A binder at this site has to cover small nonpolar patches while accommodating the glutamates, lysines and glutamines around them, which are costly to take out of water without a polar partner. The target is a putative bacterial pterin-4-alpha-carbinolamine dehydratase, the site is mostly helical, and the binder is a nanobody. All structures and binding effects here come from computation, and only experiments could confirm them.

Target sequence: MHQRLNSTEIDQGLKQLHNWTLDAHNASIHNEWEFDSFKSAMRFFLKIGELAEKLDHHPELLSNFRHIKIRLMTHDAYGLTCKDFELAIEIDQLIKQEFSAHLS

Starting nanobody: QVQLQESGGGLVQPGGSLRLSCAASGTDISKNALGWYRQAPGKERELVASIFTLGSTNYAESVEGRFTISRDNVKNTLYLQMNSLKPEDTAMYYCRDLNTNSWGQGTQVTVSS

Backbone model:
Amino acid sequence: MHQRLNSTEIDQGLKQLHNWTLDAHNASIHNEWEFDSFKSAMRFFLKIGELAEKLDHHPELLSNFRHIKIRLMTHDAYGLTCKDFELAIEIDQLIKQEFSAHLS
Amino acid sequence: QVQLQESGGGLVQPGGSLRLSCAASGTDISKNALGWYRQAPGKERELVASIFTLGSTNYAESVEGRFTISRDNVKNTLYLQMNSLKPEDTAMYYCRDLNTNSWGQGTQVTVSS
Repeated sequence: MHQRLNSTEIDQGLKQLHNWTLDAHNASIHNEWEFDSFKSAMRFFLKIGELAEKLDHHPELLSNFRHIKIRLMTHDAYGLTCKDFELAIEIDQLIKQEFSAHLS
Repeated sequence: QVQLQESGGGLVQPGGSLRLSCAASGTDISKNALGWYRQAPGKERELVASIFTLGSTNYAESVEGRFTISRDNVKNTLYLQMNSLKPEDTAMYYCRDLNTNSWGQGTQVTVSS
């Protein structure tokens, strides 16, 4: 059972992430990207699905054409846990390694 | 019952190195997120480094480039390699299993000339 992170732990975790925003209640983090094509956005979308299954932790994932939004929280902890930050780190790495050339 | 036992602390000169170990029992650390925390006198306990289930790591800005977190899943042991130590690194160091919210008893690191 995962422990909800305190404000200090959240702040330290956010410093290691790229462009993730903490909500006003410290309960979720979110990010968004604009891709150069619908095909690239859909490929990213599918890669996120694979990553979520691998980590057994699933994001709120929204797609609008070339725009992808992701919000992370741990529902049964009513906030953020280490699982949210692991998924965020892996998403940043996925972008850096496979998708940086496809962002507009 | 989860038990975490830190070792490897001590007195070291500025610029020196230490390797901390955290032996775990009652949990499989290969499946958990793990962290090293430290607490200096009069300060709050702070996260120094964490390692996640897929091997991604996170470091406090004050230690990045100098400290390396790692684990040995066969020995069920978490490590913190601390290089280029500074007096401000002086603290009690604790390991934590973030999934079980278990803490070790701590090991003292003192950096002094």

Numbering runs sequentially along each chain and follows no antibody scheme. In the starting model, the binder's CDR2 lay against the helix carrying target Glu86, Ile89 and Glu90. Ala33 in CDR1 and Leu98 in CDR3 both touched target Cys82, CDR3 also reached the target's N-terminal loop, and the framework hydrogen-bonded to target Glu9 and Gln12.

Trial 1 made the CDR2 substitution F52S, which was predicted to diminish binding. Phe52 had rested against target Glu86 and Ile89, whereas the serine variant could not be placed reliably. A small hydroxyl side chain probably could not replace the ring's broad contact with the helix.

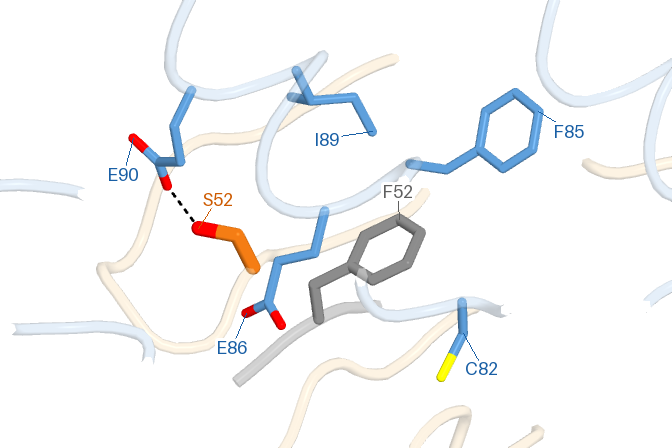
F52S beside target Cys82, Phe85, Glu86, Ile89 and Glu90, with the old side chain gray, the new one orange and target residues blue. Only one of the repeated predictions is pictured each time, with dashes for its possible hydrogen bonds; the discussion ignores those that don't recur across predictions.

Trial 2 tested L98W in CDR3, which was superior to the start by the score and was kept. Leucine had touched only target Cys82, while tryptophan also reached Leu5 and Glu9. A flat ring may suit this surface better than a branched aliphatic chain.

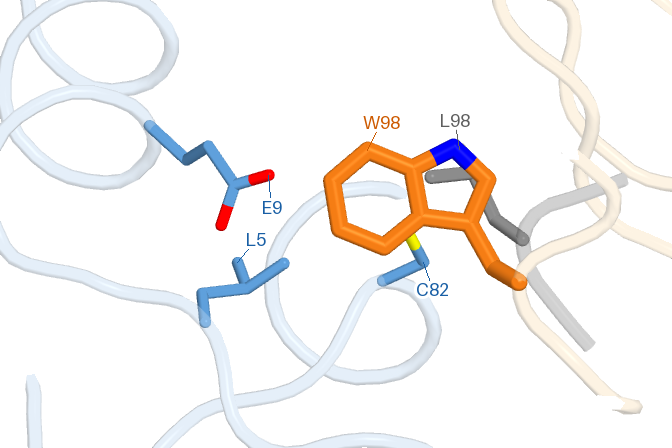
L98W with target Leu5, Glu9 and Cys82.

In trial 3, A33V in CDR1 scored as inferior to the best design so far and was dropped. Valine, like alanine, contacted only target Cys82. Binder Arg96 gained a hydrogen bond to target Gln3, but Phe52 came off Cys82, and the backbones of Leu54 and Thr57 lost their bonds to target Glu86 and Gln16. The extra bulk apparently disturbed its neighbors without reaching anything new.

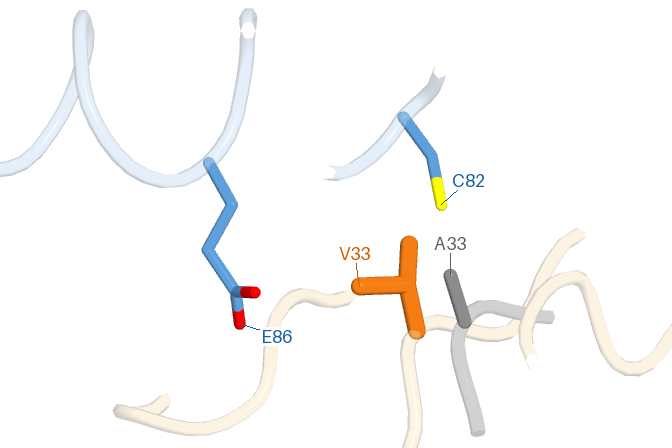
A33V with target Cys82 and Glu86.

Trial 4 introduced N99D in CDR3, a substitution predicted to boost binding and carried forward. Asparagine had simply leaned on target His2. Aspartate held that contact and added a hydrogen bond, plausibly because a carboxylate is a stronger acceptor than an amide. This seems to have outweighed binder Trp98 losing touch with target Glu9.

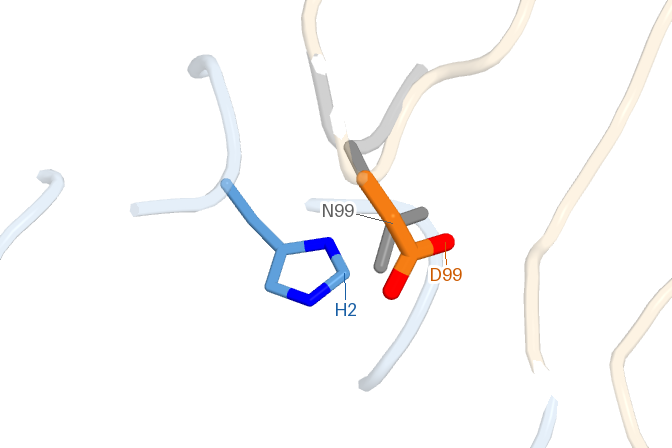
N99D with target His2.

Trial 5 combined F52L and D99V, and the pair was far inferior by the score. Leu52 still met target Glu86 and Ile89 and exchanged Cys82 for Glu90, while Val99 gave up the hydrogen bond and only grazed Met1 and His2. The binder shifted, bringing Thr53 against target Leu55 but breaking hydrogen bonds to target Glu9, Gln16 and Glu86. The damage cannot be assigned to either substitution alone, and neither was kept.

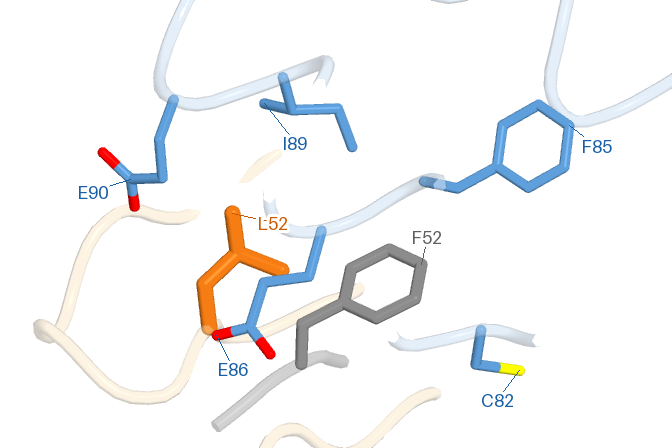
F52L with target Cys82, Phe85, Glu86, Ile89 and Glu90.

N101Y, in trial 6, was predicted to diminish binding greatly. Asn101 in CDR3 had sat against target Gln3, and with tyrosine there was no dependable model of the complex. The ring may be too large to fit beside the target's N-terminal loop, though no contacts were available to check this. Asparagine stayed.

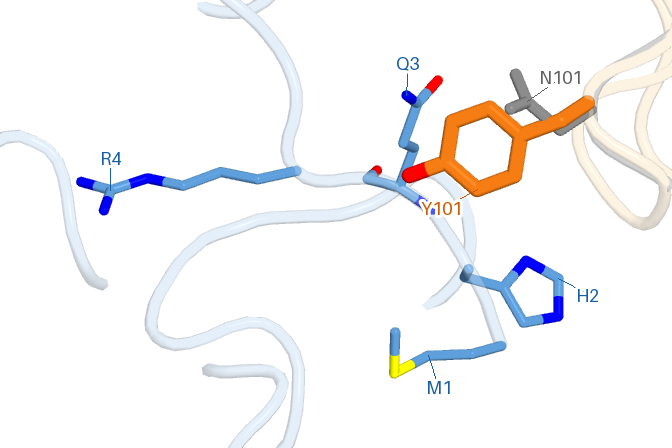
N101Y, laid onto the earlier design's pose, with target Met1, His2, Gln3 and Arg4.

Trial 7 tried A33I, which proved superior by the score and joined L98W and N99D in the best design so far. Isoleucine extended beyond target Cys82 to Lys83 and Glu86, charged residues whose carbon stems offer nonpolar surface. Binder Ser56 gained a hydrogen bond to target Gln93, while the Leu54 backbone lost its bond to Glu86. Valine had cost that bond too, so isoleucine's longer reach probably repaid a disturbance that valine could not.

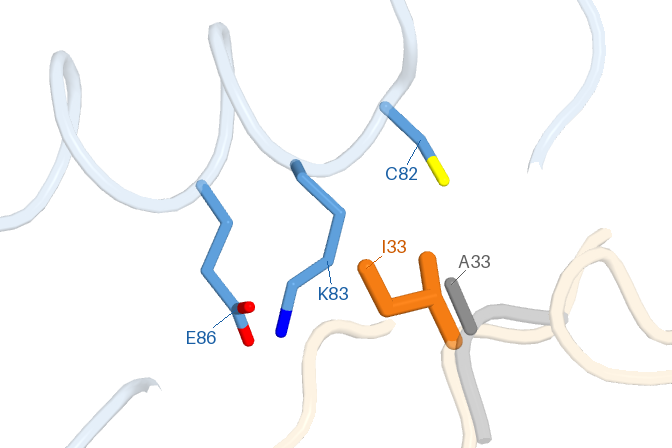
A33I with target Cys82, Lys83 and Glu86.

Trial 8 paired I29F in CDR1 with N58M in CDR2. Together they were predicted to boost binding, and both were retained. Position 29 had no consistent contact with the target before or after. At 58, a hydrogen bond to target Gln16 gave way to a flexible nonpolar chain lying across Gln16, Leu17, Phe85 and Ile89. Binder Phe52 gained contact with target Phe85, Ser56 reached Ile89, and Tyr59 replaced Thr57 as the backbone partner of Gln16. Methionine's coverage of this hydrophobic patch is the likelier explanation, but the substitutions were not tested separately.

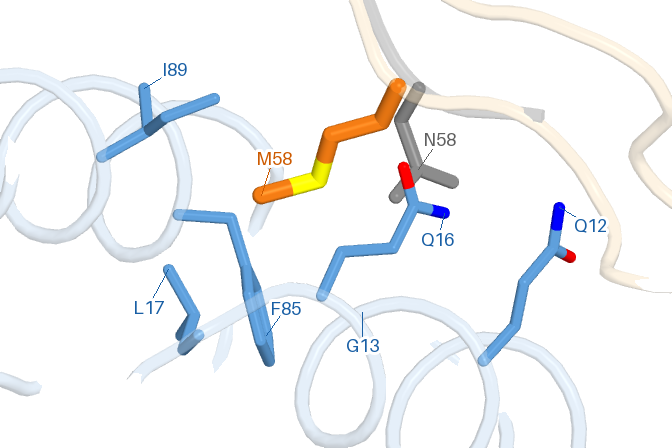
N58M with target Gln12, Gly13, Gln16, Leu17, Phe85 and Ile89.

Trial 9 made the reversion I33A, and the score rated it inferior. Alanine kept target Cys82 but fell short of Lys83 and Glu86. Binder Leu54 recovered its backbone bond and Phe52 returned to Cys82, yet both Phe52 and Met58 left target Phe85, and Asp99 lost its bond to His2. Isoleucine was thus favored in a second background and remained.

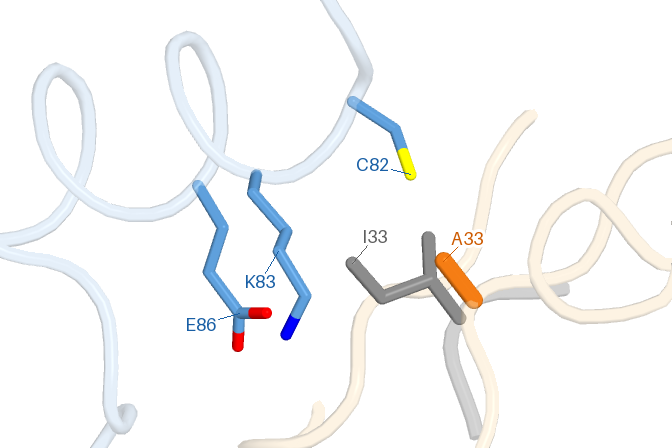
I33A with target Cys82, Lys83 and Glu86.

With S56R in CDR2, trial 10 left predicted binding essentially unchanged. Serine had touched target Ile89 and hydrogen-bonded to Glu90 and Gln93. Arginine lay along all three and formed a salt bridge with Glu90, while binder Met58 lost target Phe85. The charge pair may only have compensated for the lost interactions and the cost of ordering a long side chain. Serine was retained.

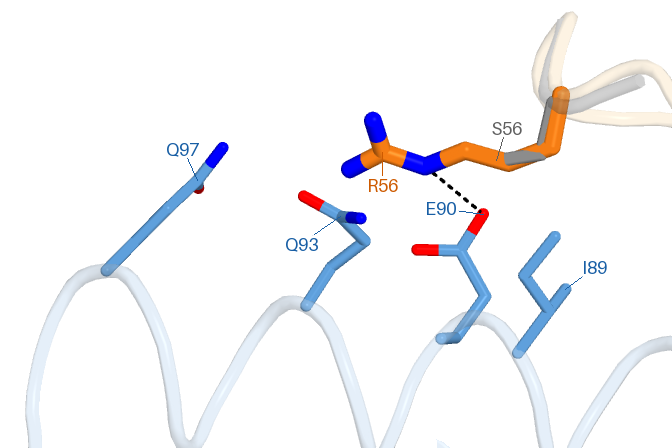
S56R with target Ile89, Glu90, Gln93 and Gln97.

In trial 11, W98H scored about level with the best design so far and was not adopted. By this stage Trp98 contacted only target Cys82, and histidine did the same, although binder Met58 slipped off target Phe85. A smaller, more polar ring seemed sufficient here.

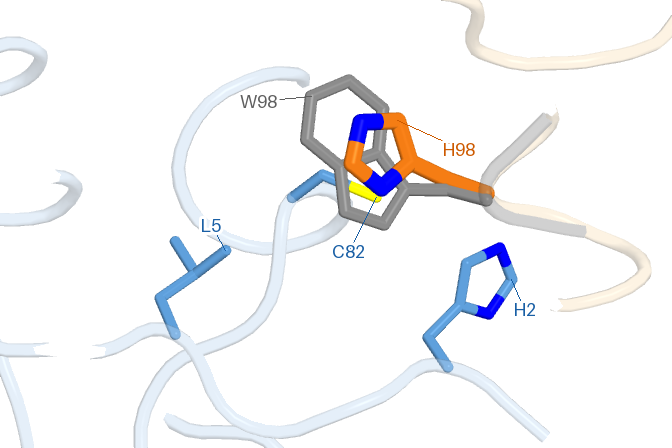
W98H with target His2, Leu5 and Cys82.

Trial 12 tested W98F, with no appreciable effect on predicted binding. Phenylalanine preserved the contact with target Cys82, and no other contacts changed. Tryptophan stayed, but its second ring and its hydrogen-bond donor both appeared dispensable.

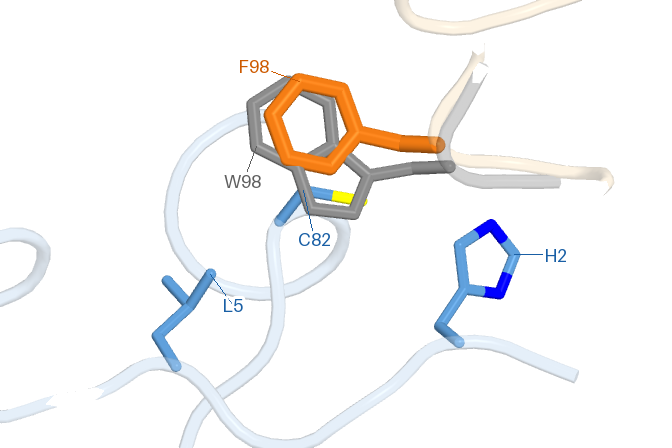
W98F with target His2, Leu5 and Cys82.

The substitution in trial 13, F52I, was far inferior by the score and was discarded. Phe52 had spanned target Phe85, Glu86 and Ile89, and the isoleucine variant yielded no trustworthy placement. Since isoleucine is also nonpolar, the ring's shape and reach probably mattered beyond hydrophobicity alone.

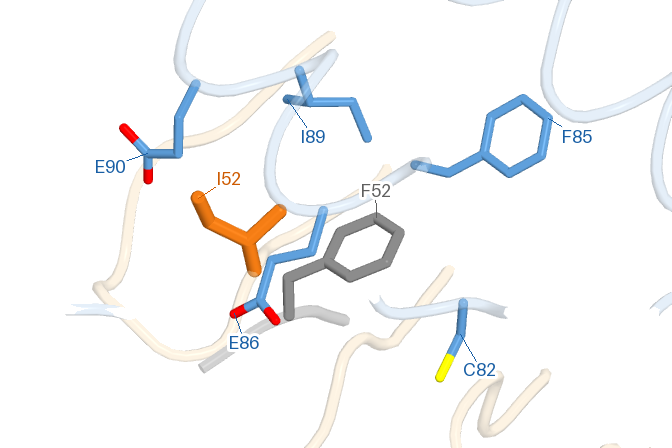
F52I with target Cys82, Phe85, Glu86, Ile89 and Glu90.

Trial 14 brought in I33Y and F52K, which together were predicted to diminish binding sharply. The previous side chains had covered target Cys82, Lys83, Phe85, Glu86 and Ile89 between them, and their replacement left the binder's position uncertain. Crowding by tyrosine, a lysine charge on nonpolar surface, or both could be responsible. Neither was carried forward.

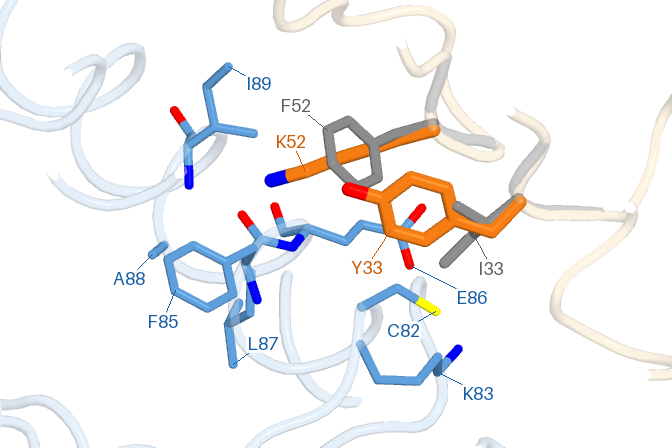
I33Y and F52K, laid onto the earlier design's pose, with target Cys82, Lys83, Phe85, Glu86, Leu87, Ala88 and Ile89.

For trial 15 the substitution was S56V, and it scored as far inferior. Valine still touched target Ile89 but had no hydroxyl for Glu90 and Gln93. Binder Phe52 and Met58 also lost target Phe85, and Met58 lost Leu17. Given that arginine was tolerated, the trouble was probably lost polarity or branching near the backbone, more than overall size. Serine stayed.

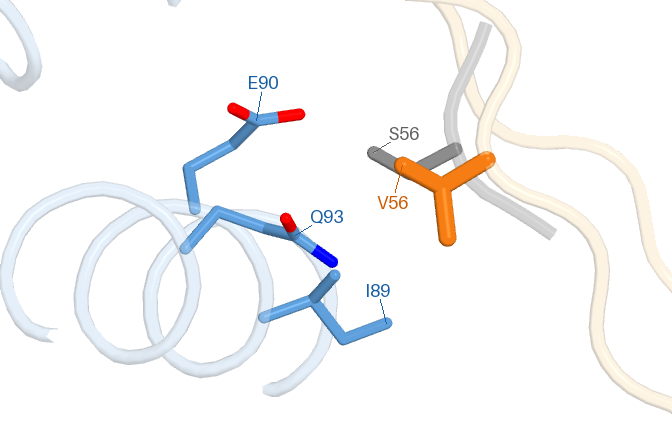
S56V with target Ile89, Glu90 and Gln93.

Trial 16 placed T53K in CDR2, a change predicted to diminish binding and not kept. Threonine had nestled against target Glu86 and hydrogen-bonded to it through both side chain and backbone. With lysine, only the backbone bond survived. An opposite charge nearby was apparently no substitute for a short, well-positioned hydroxyl.

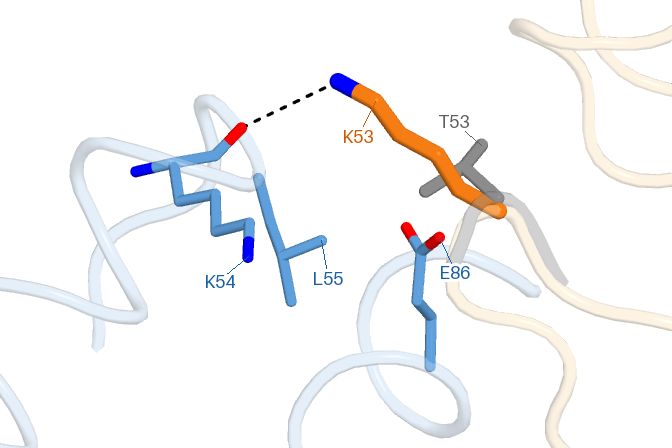
T53K with target Lys54, Leu55 and Glu86.

W98V, in trial 17, came out inferior by the score and was set aside. Valine still met target Cys82, but binder Tyr37 and Asn101 lost hydrogen bonds to target Glu9 and the Met1 backbone, and Met58 left Phe85. Taken with the other residues tried at 98, this suggests that a ring helped seat the surrounding interface in a way aliphatic chains did not.

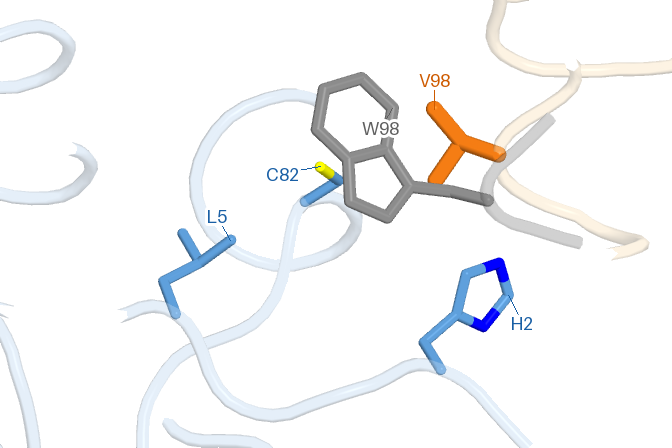
W98V with target His2, Leu5 and Cys82.

Trial 18 combined I33S with M58I and was predicted to diminish binding by a wide margin. Ser33 reached only target Cys82, and Ile58 kept Gln16 and Ile89 but missed Leu17 and Phe85. Binder Phe52 moved from target Phe85 to Cys82, and Thr53 and Ser56 lost packing against Glu86 and Ile89, although Leu54 regained its backbone bond. Reduced nonpolar coverage at both positions is a plausible cause, but their shares cannot be separated.

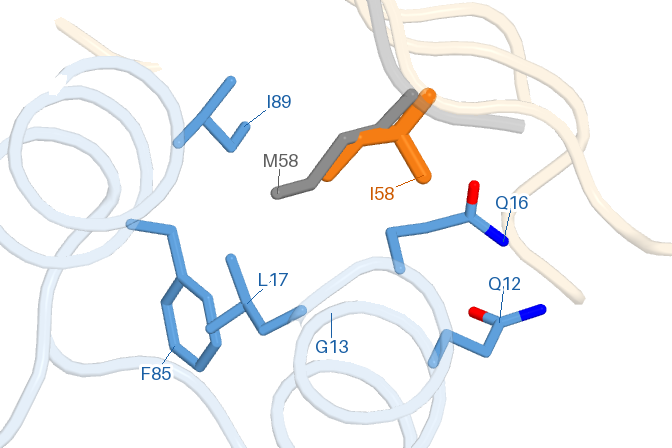
M58I with target Gln12, Gly13, Gln16, Leu17, Phe85 and Ile89.

The best design overall came from trial 8 and carried I29F, A33I, N58M, L98W and N99D. It was far superior to the start by the score, and its interface was modelled with confidence.

Final nanobody: QVQLQESGGGLVQPGGSLRLSCAASGTDFSKNILGWYRQAPGKERELVASIFTLGSTMYAESVEGRFTISRDNVKNTLYLQMNSLKPEDTAMYYCRDWDTNSWGQGTQVTVSS

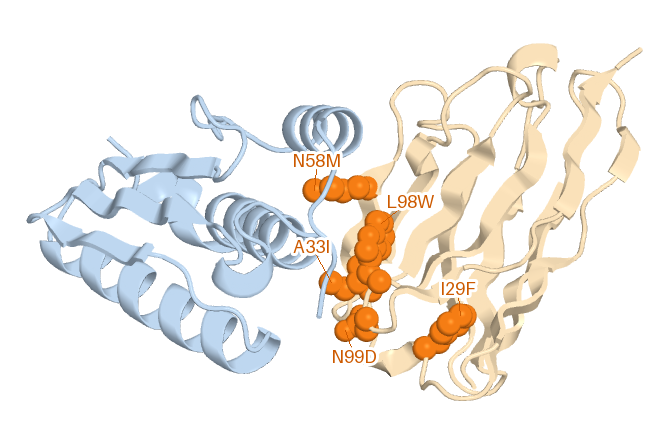
The final complex, with the target pale blue, the binder pale orange and the side chains that differ from the start as orange spheres.

Against this target, the predictions favor a closely shaped nonpolar center on the binder: Phe52 over target Phe85, Glu86 and Ile89, Ile33 across Cys82, Lys83 and Glu86, and an aromatic ring at 98 beside Cys82, whether tryptophan, phenylalanine or histidine. Met58 appears to extend that center toward target Leu17, though it was only assessed in paired substitutions, and Phe29 has no demonstrated role.

Around the center, the predictions favor polar partners: Thr53 for target Glu86, serine or arginine at 56 for Glu90 and Gln93, Asp99 for His2, and Asn101 beside the N-terminus. The final model also had framework Tyr37, Leu47 and Glu61 engaging target Glu9, Gln12 and Lys15, but those positions were never varied. The predictions argue against removing the ring at 52, placing valine at 33, 56 or 98, shrinking 33 back to alanine, and introducing lysine at 53 or tyrosine at 101.